Engineer: The target is methyltransferase-like protein 5, with this sequence: MLYFCFSLAAVLLAAHEQFDDIEGQVCADLGCGCGTFAAGLCSLSADYCFGFDIDSYALKICVDNMDNLEIYNADFVQCDVSKVDKRNSPRLENCVDTVFMNPPFGTKGNKGADISFLSAAIYMSRNTVYSLHKSSTRRFILKKAQQWGVEAEVVAELRFDLPAVYKFHKCETQDVQVDFLRFSKIRRSVA

The starting minibinder is: MIELVQEQSKKAKKGGITIEEAEEALNELIRATREKFGDSEAARLFIRLLEETFELFKSYKEANQ

Analyst: Every structure and outcome here is a computed prediction, plausible but untested by experiment.

Engineer: Does binding get worse or better with the L49F/F54Y variant?

Analyst: Much worse, by prediction. Binder L49 nestles against target A9, G40 and L44, while binder F54 grazes target F6. With both replaced, the binder finds no reliable placement. A ring at 49 may crowd that close-fitting patch, though the new hydroxyl at 54 could contribute.

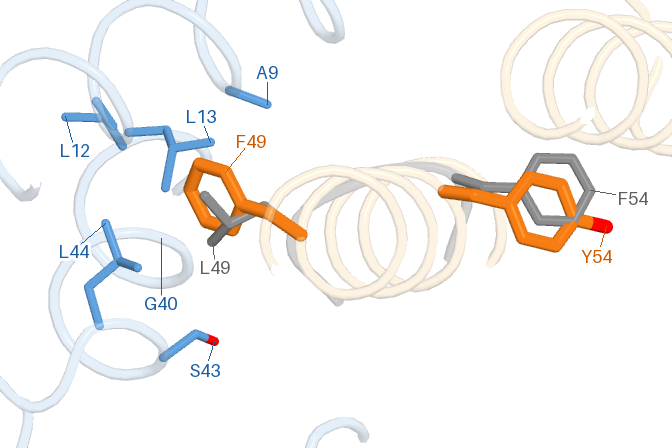
Binder L49F/F54Y near target A9, G40 and L44, with old side chains gray, new ones orange and target residues blue. Throughout, dashed lines are the polar contacts of just the one model drawn; the discussion ignores those that don't recur across predictions.

Engineer: Rate A25D/E52D: helps, hurts, or neutral?

Analyst: Neutral, as modelled. Binder position 25 still touches target Y3, and the shorter acid at 52 keeps both the hydrogen bond to target S43 and the contact with L69. The starting design remains the running best.

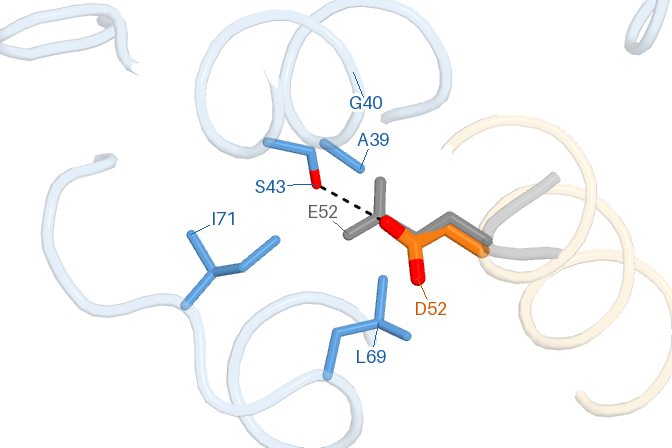
Binder E52D beside target S43 and L69.

Engineer: Would K10R/L50V/E52K tighten or loosen the grip on the target?

Analyst: Neither is predicted. Binder R10 leaves a positive charge near target R159, as lysine does, and binder V50 still meets target F6, although binder T53 loses that contact. Binder K52 touches target S43 without a hydrogen bond, suggesting that the bond is dispensable.

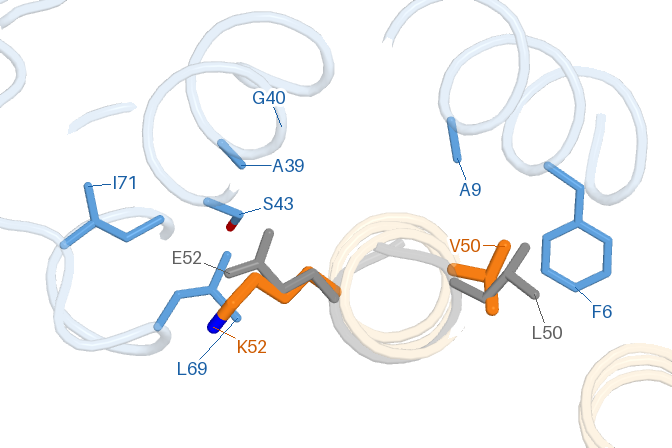
Binder E52K and L50V with target S43, L69 and F6.

Engineer: Is binding better or worse with V5A/A25P/E52D?

Analyst: Far worse in the prediction, with no dependable bound arrangement. E52D is tolerated alongside A25D, so suspicion falls on the other replacements. Alanine at binder 5 offers less surface to target F6 and S7, and proline could disrupt the binder's second helix where it meets target Y3.

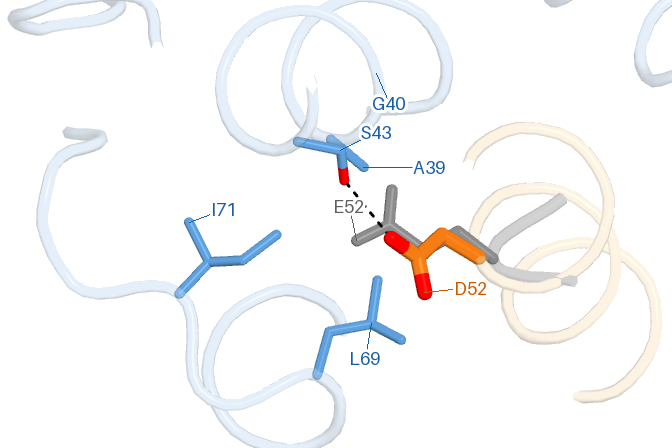
Binder E52D near target A39, S43 and L69.

Engineer: Does L26G/L50W help, hurt, or make no difference?

Analyst: It is predicted to hurt badly. Both binder leucines rest against target F6, and the variant has no convincing fit. Glycine removes a side chain and tends to weaken a helix, while tryptophan adds considerable bulk. Either could spoil the seat for that ring.

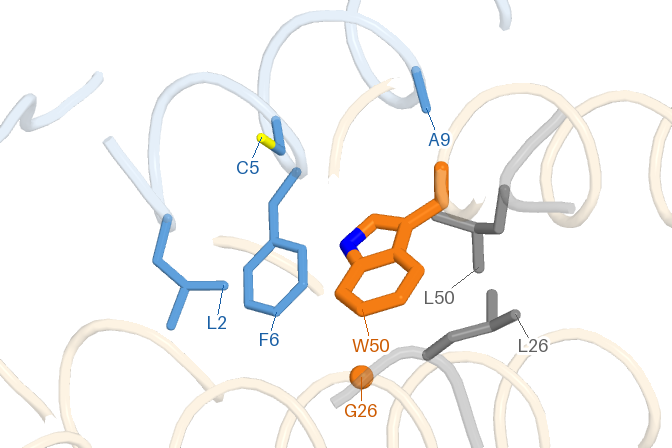
Binder L50W and L26G around target F6.

Engineer: Is the grip tighter or looser with Q6K/A22I/L26N?

Analyst: Much looser, computationally, and the binder's position becomes uncertain. Originally, binder Q6 hydrogen-bonds to target S7 and the R159 backbone, binder A22 touches target L2, and binder L26 touches target F6. The variant risks repulsion from R159, crowding at L2 and a polar amide against F6, and these effects cannot be separated.

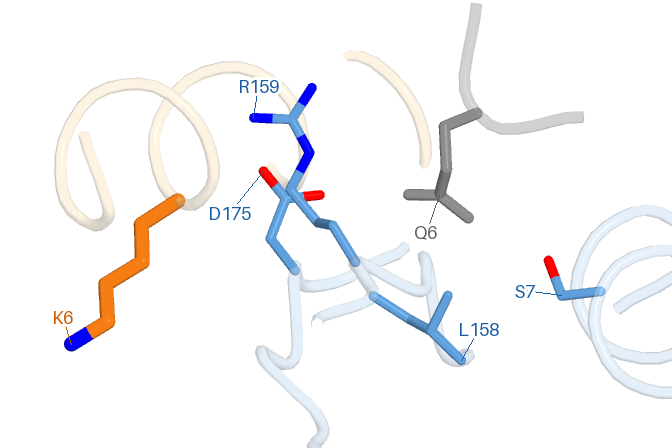
Binder Q6K, laid onto the earlier design's pose, near target S7, L158 and R159.

Engineer: Which way does binding go with M1I/L56A?

Analyst: Sharply down, according to the prediction, and no trustworthy complex emerges. Binder M1 lies against target L13, and binder L56 spans target T36, N65 and L69. Alanine may leave that patch underfilled, though the branched isoleucine at 1 could also matter.

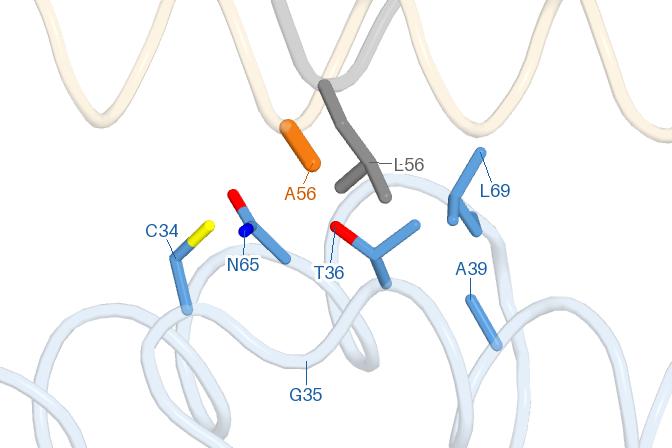
Binder L56A facing target T36, N65 and L69.

Engineer: How would you rate I2L/F57W?

Analyst: It is predicted to help, and becomes the running best. Leucine at binder 2 keeps target A10 and trades V11 for S7 and L158, bridging a target helix and strand. Binder W57 retains the contact with target L2 using a broader ring. Better nonpolar fit at either site may outweigh the lost hydrogen bond between binder Q6 and target S7.

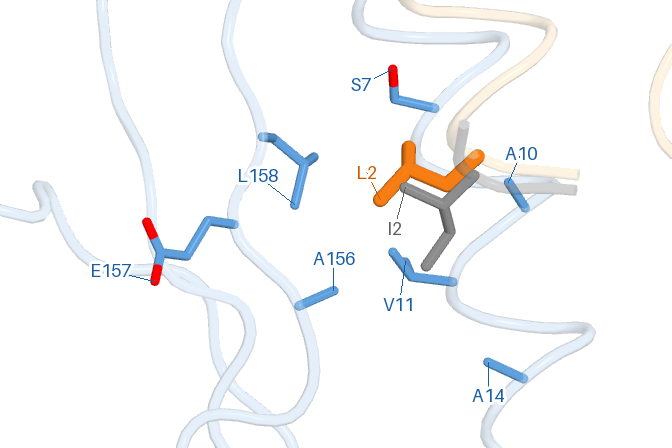
Binder I2L among target S7, A10, V11 and L158.

Engineer: Building on that, would A25M/L49H tighten or loosen the grip?

Analyst: The prediction is a severe loosening, without a credible docking position. Histidine puts a polar ring where binder L49 fits against target A9, G40 and L44. Both variants with a ring there fare poorly, which suggests leucine suits the site, but methionine at binder 25, near target Y3, may share the blame.

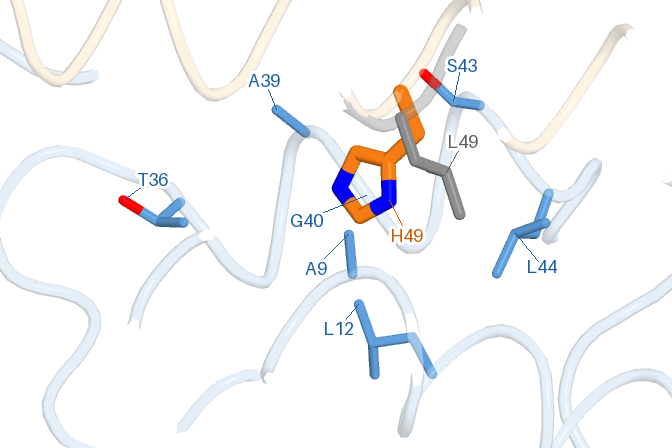
Binder L49H against target A9, G40 and L44.

Engineer: Does binding get worse or better with L45F/F54A?

Analyst: Far worse, the modelling suggests, and the binder no longer settles into a clear position. Binder L45 contacts target L13 and L44, where a rigid ring may fit badly. Binder F54 only brushes target F6, but removing its ring could undermine the binder's own core.

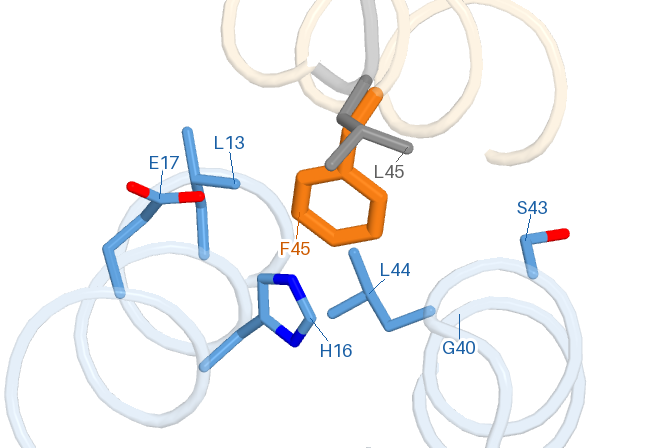
Binder L45F, laid onto the earlier design's pose, near target L13 and L44.

Engineer: Rate E52T/L56V: helps, hurts, or neutral?

Analyst: Helps, by prediction, so this is the new running best. Binder T52 keeps the hydrogen bond to target S43 and adds contact with A39. Binder V56 keeps target T36 but exchanges N65 and L69 for C34 and G35. These compact, branched side chains may let the helix seat more snugly.

Elsewhere, binder Q8 gains a hydrogen bond to target Y3, binder L49 reaches target L13, and binder Q6 switches its backbone partner from target R159 to E157.

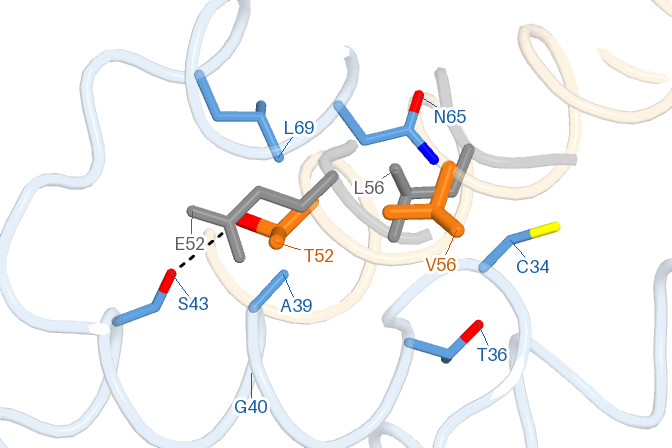
Binder L56V and E52T with target C34, T36, A39 and S43.

Engineer: What does L50N/S59T do to the grip?

Analyst: It is expected to loosen it greatly. Binder T59 preserves the hydrogen bond to target N65, but binder N50 only skims target F6 and A9, where leucine sits firmly against F6. Binder Q8 also loses its bond to target Y3. A polar amide in that oily patch is the likelier cause.

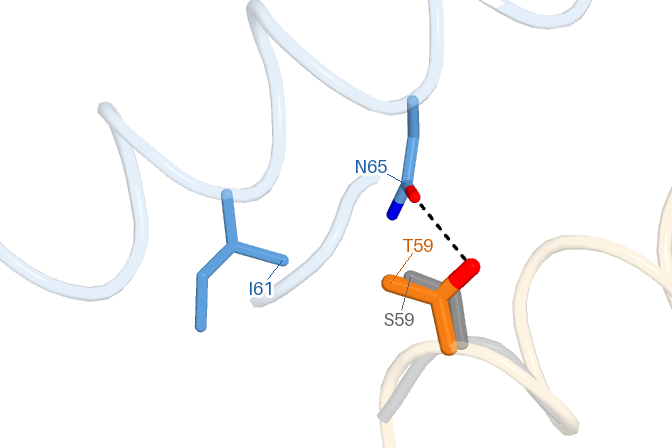
Binder S59T beside target I61 and N65.

Engineer: Is binding better or worse with R48M/T53A?

Analyst: About the same, as computed. Binder M48 touches target S43 as arginine does. Binder A53 keeps target C5 but gives up A9 and T36, while binder T52 loses its hydrogen bond and binder F54 loses target L2 and F6. The contacts don't explain why this costs so little.

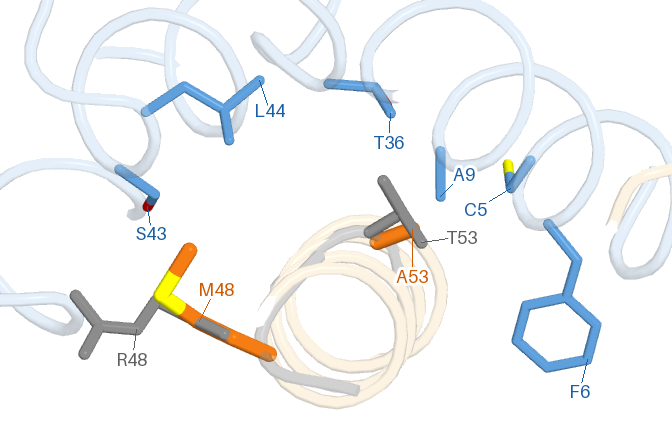
Binder T53A and R48M near target C5, A9, T36 and S43.

Engineer: Does E55R/Y60L help, hurt, or make no difference?

Analyst: It makes little predicted difference, so the running best stands. Binder R55 keeps target L69 and adds a hydrogen bond to the N68 backbone, and binder L60 touches target C34 as tyrosine does. Binder R48 loses target S43, so small gains and losses may cancel.

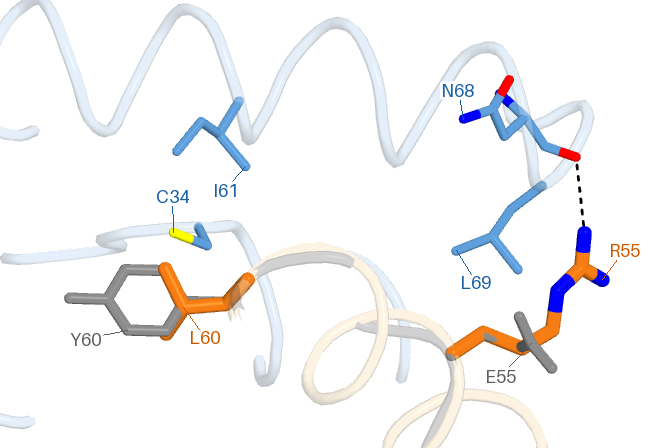
Binder E55R and Y60L with target C34, N68 and L69.

Engineer: Would F46I/L50F/A63L tighten or loosen the grip?

Analyst: Loosen it considerably, in the model. Binder F46 covers target A9, A10 and L13, whereas isoleucine reaches only L13. Binder F50 touches target F6 and adds A9, position 63 still just grazes target I61, and binder Q8 loses its bond to target Y3. Reduced coverage of the target helix is a plausible cause, though not an isolated one.

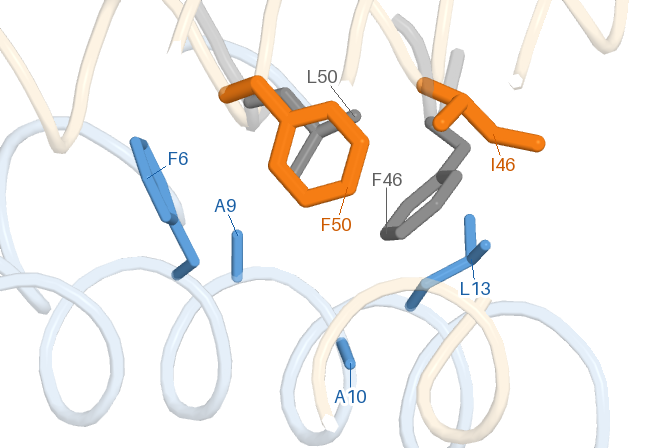
Binder F46I and L50F along target F6, A9, A10 and L13.

Engineer: Which way does binding go with A42S/L45Q/S59G?

Analyst: It is predicted to improve, giving a new running best. Binder S42 hydrogen-bonds to target E17, which alanine hardly reaches. Binder Q45 trades leucine's contacts with target L13 and L44 for a hydrogen bond to H16. Polar side chains seem to suit this edge of the site, although no replacement is tested alone.

Binder G59 gives up the bond to target N65, while binder A63 settles against target I61. Binder Q6 returns to the target R159 backbone, and binder T52 loses its bond to target S43.

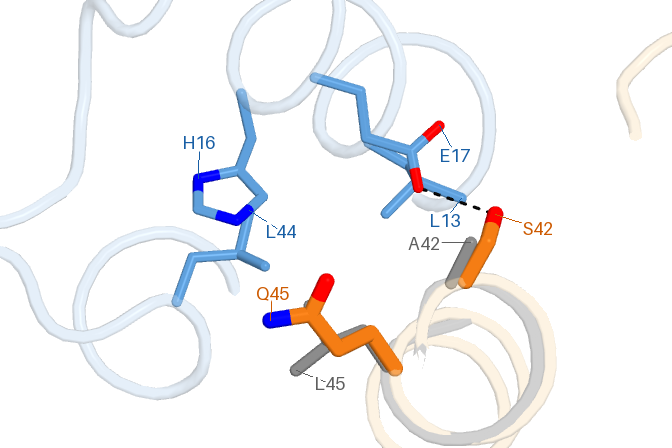
Binder L45Q and A42S near target L13, H16 and E17.

Engineer: Which design is best overall?

Analyst: That one, which carries I2L/F57W, E52T/L56V and A42S/L45Q/S59G. It is predicted to bind far better than the start, with a confidently modelled interface. Its sequence is: MLELVQEQSKKAKKGGITIEEAEEALNELIRATREKFGDSESARQFIRLLETTFEVWKGYKEANQ

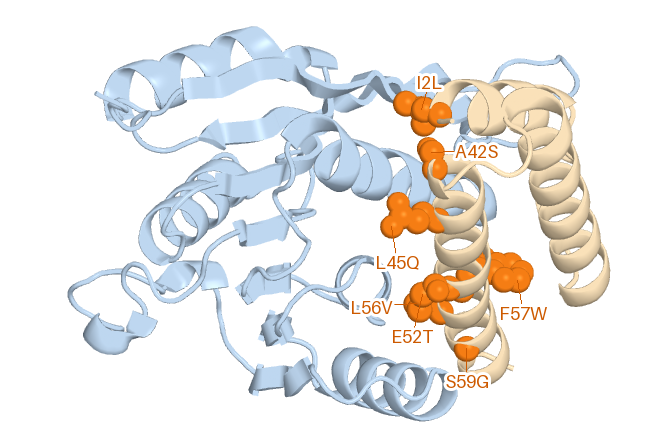
The whole final complex, with the target pale blue, the binder pale orange and side chains that differ from the start as orange spheres.

Engineer: What does this target want from a binder?

Analyst: The predictions favor a close nonpolar fit around the target's first helix. Binder V5, L26, L29, L50 and F54 surround target F6, binder F46 and L49 cover target A9 and L13, and binder W57 meets target L2 and C5. Leucine at binder 2 reaches target L158, while compact threonine at 52 and valine at 56 suit the stretch from target C34 to A39.

Around that core, they favor uncharged hydrogen-bonding side chains: binder Q6 for the target R159 backbone, Q8 for target Y3, S42 for target E17 and Q45 for target H16. Binder positions 48, 52, 53, 55 and 60 appear to allow some variety.

They disfavor variants with rings at binder 45, 49 or 50, asparagine at 26 or 50, glycine at 26, proline at 25, alanine at 5, 54 or 56, or isoleucine at 46. Since these replacements all come in combinations, each warning is an inference.